Student: The target is cytidine deaminase, with this sequence: MIIKLTELARSAHENSYSPYSRFRVGAALLAKSGRIYIGANFENSSFGAGSCAERVALGSALAAGEREFEAICVYADRTVTPCGICRQALSEFGDMAVICAGDDGGRREYMLSELLPAAFSDEALH

The starting design is a 77-residue minibinder: QSAKQRRLSRLLTLYLGDLKELLEELRNRDRERYRAFSPRTETMERIVRMAIRTGASAETLRRIEERIMAMIAEMMA

Here is the predicted structure of the unmutated complex.
């Protein structure tokens, strides 16, 4: 499932609406049902009106009736981890694998529970 | 079981799923390669299940992950 999630997240990130940051993010969320839900970030000139790719994917899954998840892949122009808001939003539905990949060829793998105890940045992981 | 072991165990299960899907695609596309990879896939599944069941070290789980990823790359070539 990781290959399929990564391909879907990469494809979704190409459709990002990020005219302000120019930083594209896509997500693919695997439900325990086996269904996959995608999202891409979208920005707004009022930053509070945008959303991250992970929450878009989560919203789609929840609208379809999903409540339990196995994994999420986050694919971006550069390999990044989910932000704190997205970590918190996903954590409402339990633990899951988090695969981070990017156009830079980077790959990082976590359980969501590993990311929640502290605010994560690239510096916090080193 | 450490956080690293839990992570690697979940990832191995997901990669095993990729391996099985690729094998099923070979069944329809290239029966000779399917027959070559089918017993290797079965062996890998037994290795993964045993490693998780016995609480194998993170180092052992990481090496199994490398083997699965190499096999996936070979099947996709």
């Amino acid at each position: 499932m990781i290959i399929k999630l990564t391909e879907l997240a990469r494809s979704a990130h190409e459709n990002s609406y990020s005219p302000y940051s120019r930083f594209r993010v896509g997500a693919a969320l695997l439900a325990k049902s086996g269904r996959i839900y995608i999202g891409a970030n979208f920005e707004n000139s009022s930053f509070g009106a945008g959303s991250c790719a992970e929450r878009v994917a989560l919203g789609s899954a929840l609208a379809a009736g999903e409540r339990e998840f196995e994994a999420i892949c986050v694919y971006a122009d550069r390999t990044v981890t989910p932000c704190g808001i997205c970590r918190q939003a996903l954590s409402e539905f339990g633990d899951m694998a988090v695969i981070c990949a990017g156009d830079d060829g980077g790959r990082r793998e976590y359980m969501l529970s590993e990311l929640l105890p502290a605010a994560f940045s690239d510096e916090a992981l080193h | 079981q450490s956080a690293k072991q839990r992570r690697l165990s979940r990832l191995l299960t997901l990669y095993l799923g990729d391996l099985k899907e690729l094998l099923e695609e070979l069944r329809n596309r290239d029966r000779e390669r399917y027959r070559a990879f089918s017993p290797r896939t079965e062996t890998m599944e037994r290795i993964v299940r045993m490693a998780i069941r016995t609480g194998a070290s993170a180092e052992t789980l990481r090496r199994i992950e490398e083997r699965i990823m190499a096999m996936i790359a070979e099947m996709m070539a």

How does it sit on the target?

Tutor: Mostly through helix 1. The binder's Arg7 and Arg10 form salt bridges with target Glu114 and Glu70, respectively. Further along, its Leu14, Tyr15 and Asp18 meet the target's N-terminal residues, while helix 3 lends Ile72 against target Ile3. Structures and outcomes here are computed rather than measured, with every effect resting on how a structure prediction model scores the interface.

Student: With that as the reference, what does Y15I do?

Tutor: Predicted binding is weaker. Tyr15 lies against target Ile2 and hydrogen-bonds to Arg107 and Glu109. Isoleucine is shorter and lacks a polar group, which may explain the loss, but this design cannot be placed reliably.

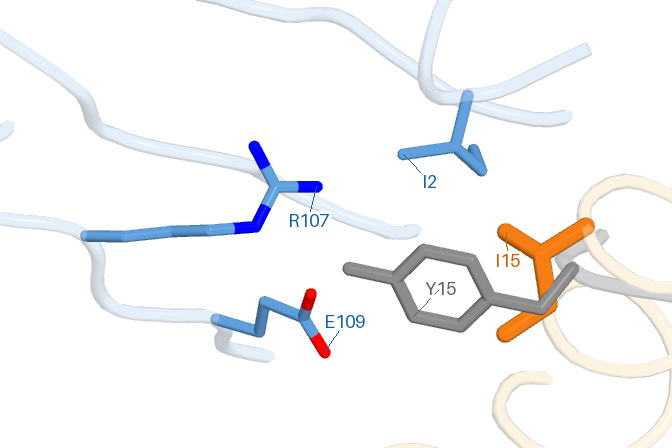
Y15I, with the old side chain gray, the new one orange, and target Ile2, Arg107 and Glu109 blue. Only one of the repeated predictions is pictured each time, with dashes for its possible hydrogen bonds; the text follows the consensus of the predictions, so the two can differ.

Student: And R10E?

Tutor: It is inferior by the score. Besides its salt bridge, Arg10 hydrogen-bonds to the backbone of target Glu70 and rests on Met111. A glutamate would plausibly repel Glu70, though the new pose is uncertain.

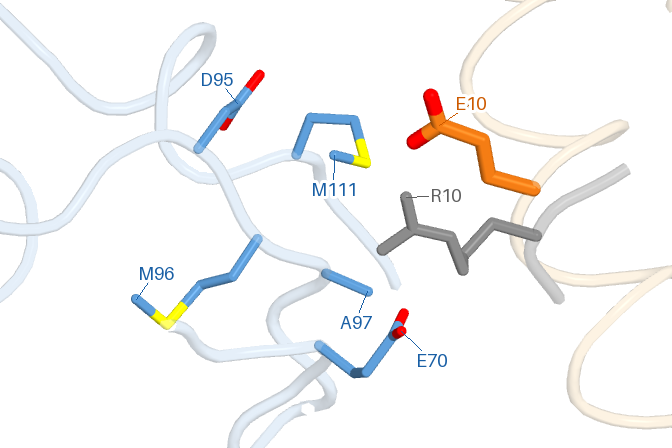
R10E beside target Glu70 and Met111.

Student: What about R7Q/R10Q/L11K/Y15R?

Tutor: This design is also inferior to the reference. Neutral glutamines cannot keep the arginines' salt bridges, and Leu11 and Tyr15, both touching target Glu109, change too. No dependable pose emerges, and no single replacement can be blamed.

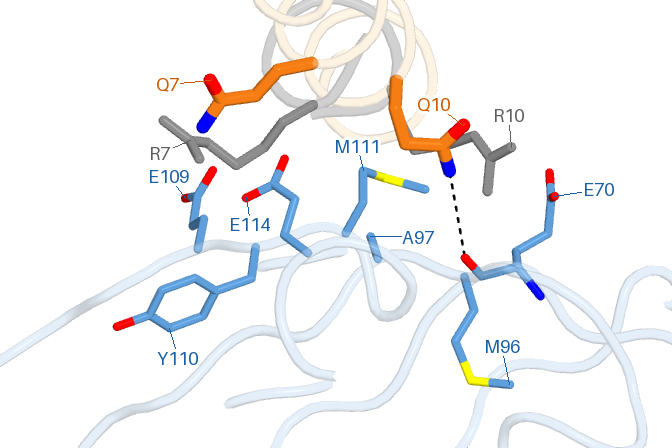
R7Q and R10Q with target Glu70, Met111 and Glu114.

Student: How does R10M/L11N/E21D/L22H fare?

Tutor: Binding is predicted to be weaker. Methionine removes the charge that pairs with target Glu70, and asparagine makes position 11 polar. The original Glu21 and Leu22 only graze target Met1 and Ile3. The new arrangement is unclear, and the effects cannot be separated.

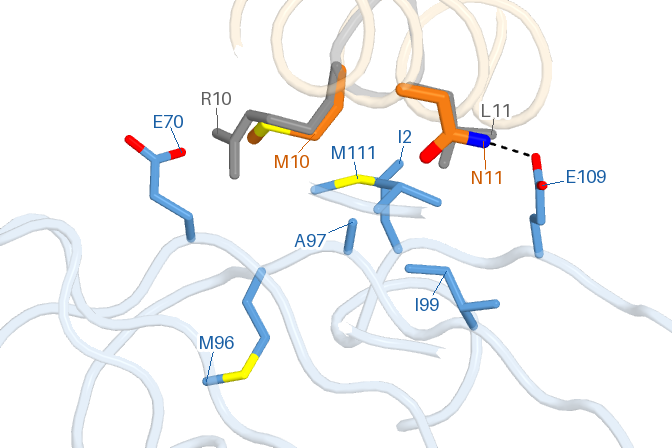
R10M and L11N with target Ile2, Glu70 and Glu109.

Student: What happens with L14D?

Tutor: The score ranks it inferior. Leu14 sits against target Ile2, and its backbone hydrogen-bonds to that of Met1. Putting a charge beside that nonpolar side chain is probably costly, although there is no trustworthy pose to confirm it.

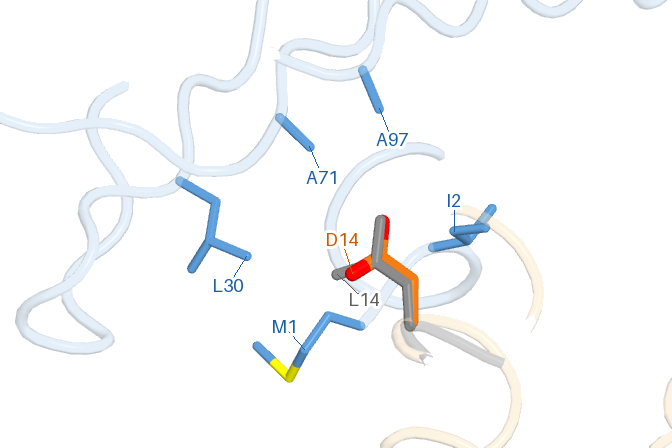
L14D laid onto the earlier design's pose, near target Met1, Ile2 and Ala71.

Student: And R7N?

Tutor: Predicted binding is weaker again. Arg7 stretches along target Tyr110 and Met111 to pair with Glu114. Asparagine has neither that length nor that charge, a likely explanation, though its own contacts are unresolved.

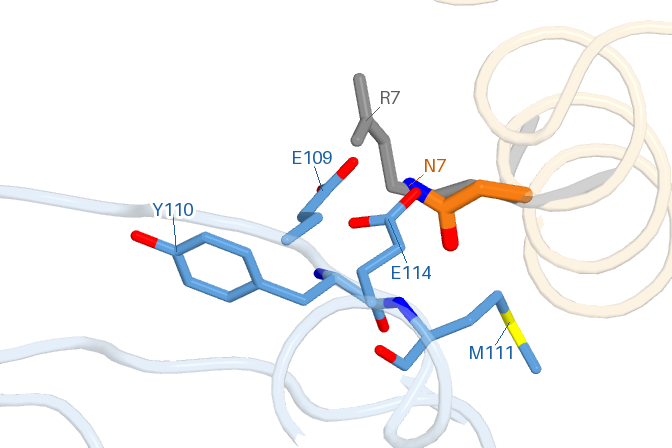
R7N beside target Tyr110, Met111 and Glu114.

Student: What does L11F do?

Tutor: It is superior by the score and becomes the reference. Leu11 leans only on target Glu109, whereas Phe11 also reaches Ile2, Ala97 and Ile99. The larger ring appears to cover a hydrophobic patch that leucine leaves unused. The binder's Tyr15 also gains packing against target Glu109.

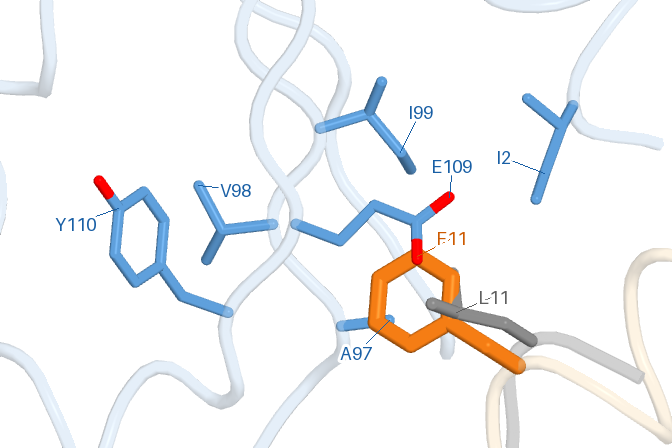
L11F among target Ile2, Ala97, Ile99 and Glu109.

Student: With Phe11 in place, what about Y15L?

Tutor: Expected binding is weaker. Leucine keeps the contact with target Ile2 but loses the hydrogen bonds to Arg107 and Glu109. The binder's Glu21 now touches target Met1, apparently without making up for them.

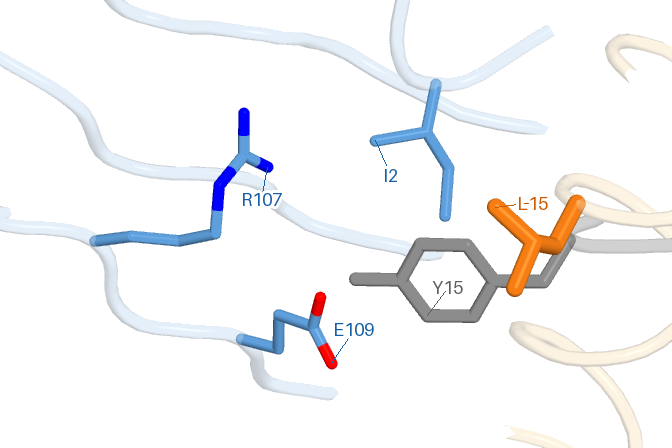
Y15L near target Ile2, Arg107 and Glu109.

Student: And F11M/Y15F/E21W/L22M?

Tutor: It is about level by the score, so the reference stays. Met11 misses target Ile99, and Phe15 lacks tyrosine's hydrogen bonds. Meanwhile, Trp21 meets target Lys4, Met22 meets target Ile3, and the binder's Asp18 gains a hydrogen bond to the Lys4 backbone. Gains and losses may cancel.

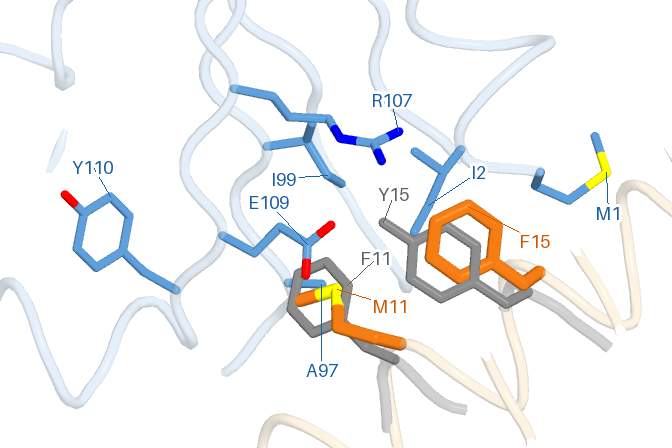
F11M and Y15F with target Ile2, Ile99, Arg107 and Glu109.

Student: How about Y15R alone?

Tutor: Predicted binding is stronger, and Arg15 joins Phe11 in the reference. It still lies against target Ile2 and exchanges tyrosine's hydrogen bonds for a salt bridge with Glu109. A long stem with a charged tip seems to serve both neighbours. The earlier inferior combination also contains Y15R, so a group's outcome need not apply to each member.

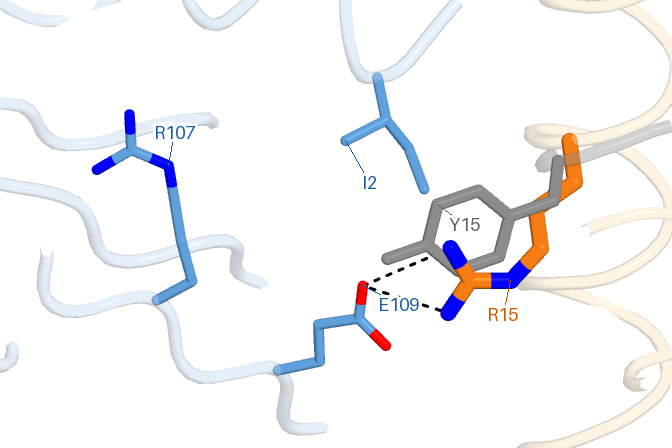
Y15R beside target Ile2, Arg107 and Glu109.

Student: What does A3V change?

Tutor: The score is essentially unchanged, and the replacement is not kept. Ala3, near the start of helix 1, has no consistent target contact, while valine touches Glu114. The binder's Arg7 gains packing against target Tyr110 and Glu114 but loses a hydrogen bond to the Glu109 backbone, perhaps an even trade.

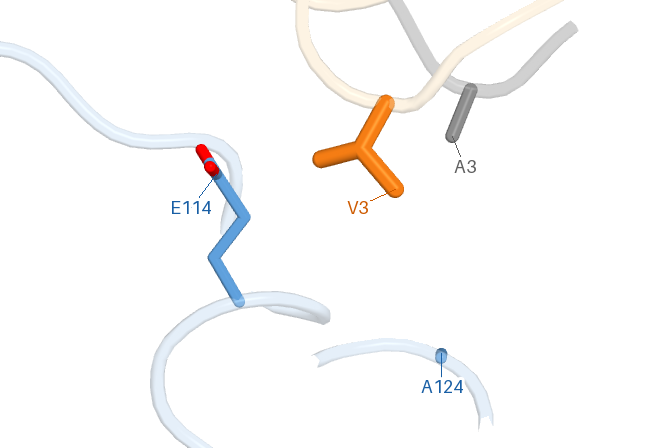
A3V with target Glu114 and Ala124.

Student: And D18E?

Tutor: Predicted binding is far weaker. Asp18 nestles against target Met1, Ile2 and Ile3 and hydrogen-bonds to their backbone. Glutamate holds only Ile3. The binder also loses Leu14's backbone bond to target Met1 and Phe11's contact with target Tyr110. Aspartate often caps the exposed backbone NH groups where a helix begins, and an extra methylene probably spoils that fit despite the identical charge.

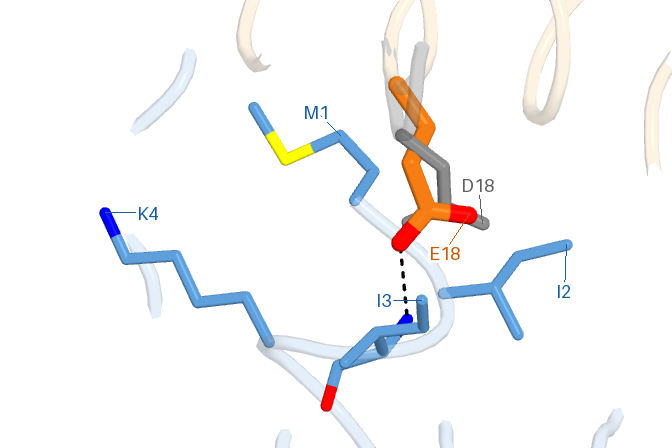
D18E at target Met1, Ile2, Ile3 and Lys4.

Student: What comes of A3V/R15W/M50A/E65Y?

Tutor: This design is superior by the score, and all its replacements enter the reference. Trp15 gives up the salt bridge but spreads over target Ile2, Ile3 and Arg107 and hydrogen-bonds to Glu109. On helix 3, Glu65 holds a negative charge near target Glu109, whereas Tyr65 hydrogen-bonds to both Glu109 and Arg107. Val3 touches target Glu114, and position 50, on helix 2, makes no lasting contact either way. The binder's Leu14 loses its bond to target Met1 and its contact with Ala71.

Broader packing and relief of repulsion are plausible causes, but only A3V appears separately, and it is neutral on its own.

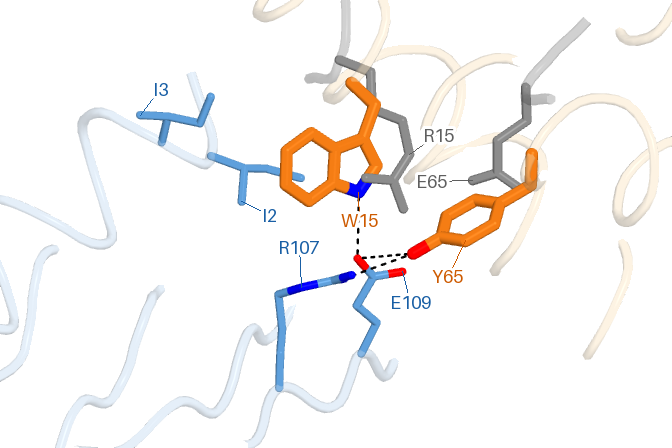
R15W and E65Y with target Ile2, Ile3, Arg107 and Glu109.

Student: What about I72E?

Tutor: It is far inferior by the score. Either residue at this helix 3 position merely brushes target Ile3, and the binder's Met76 loses its contact with that residue. The contacts hardly explain so large a drop. The charge might disturb how the binder's helices pack.

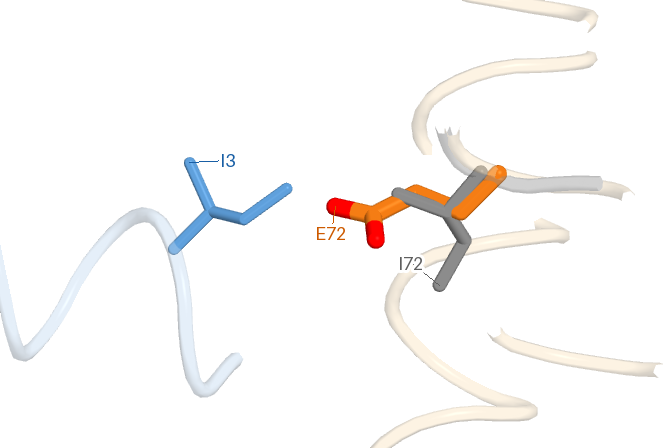
I72E near target Ile3.

Student: How does F11S fare?

Tutor: Modelled binding is weaker. Serine hydrogen-bonds to target Glu109 but gives up the ring's packing against Ile2, Ala97, Ile99, Glu109 and Tyr110. A small polar group apparently cannot make up for that coverage.

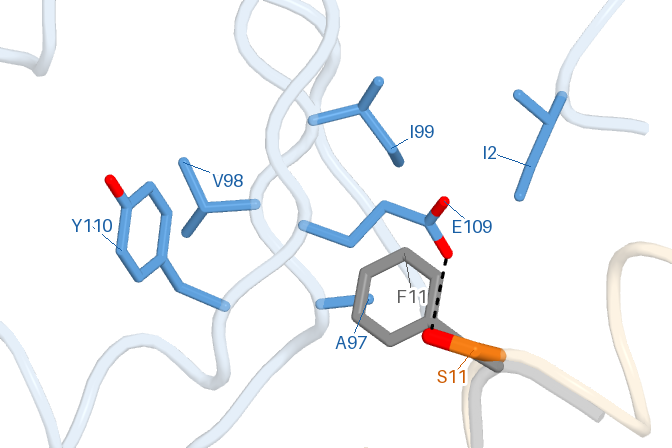
F11S among target Ile2, Ala97, Ile99, Glu109 and Tyr110.

Student: And D18E on the present reference?

Tutor: It is inferior by the score, though less severely than before. Glu18 keeps the hydrogen bonds to the backbone of target Met1, Ile2 and Ile3, but both it and Phe11 lose their packing against Ile2. The longer side chain seems to preserve the bonds at the expense of a close fit.

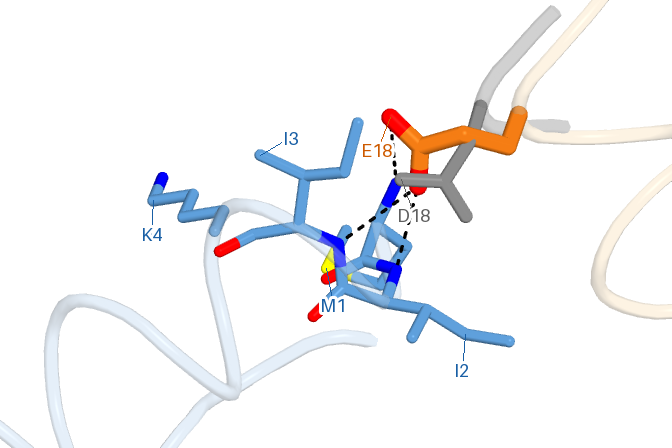
D18E beside target Met1, Ile2, Ile3 and Lys4.

Student: Which design is best overall?

Tutor: The one carrying A3V/L11F/Y15W/M50A/E65Y relative to the start. Its predicted binding is far stronger than the starting design's, and its interface is modelled with confidence. Its sequence is: QSVKQRRLSRFLTLWLGDLKELLEELRNRDRERYRAFSPRTETMERIVRAAIRTGASAETLRRIYERIMAMIAEMMA

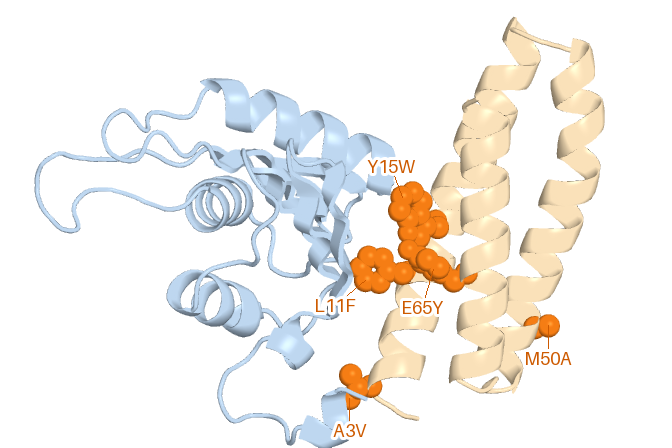
The whole final complex, with the target pale blue, the binder pale orange and side chains that differ from the start as orange spheres.

Student: So what does this target want from a binder?

Tutor: The predictions favor a helix with arginines at 7 and 10 for target Glu114 and Glu70, and a large hydrophobic residue such as phenylalanine at 11 for target Ile2, Ala97 and Ile99. They favor leucine at 14 and a short aspartate at 18 against the target's N-terminus. Position 15 does best with a side chain that both covers target Ile2 and bonds to Glu109, such as arginine or tryptophan. On helix 3, they support keeping Ile72, while the evidence for Tyr65, like that for Trp15, comes only from a combination.

They disfavor acidic residues at 10, 14 and 72, short polar ones at 7 and 11, leucine or isoleucine at 15, and lengthening Asp18 to glutamate.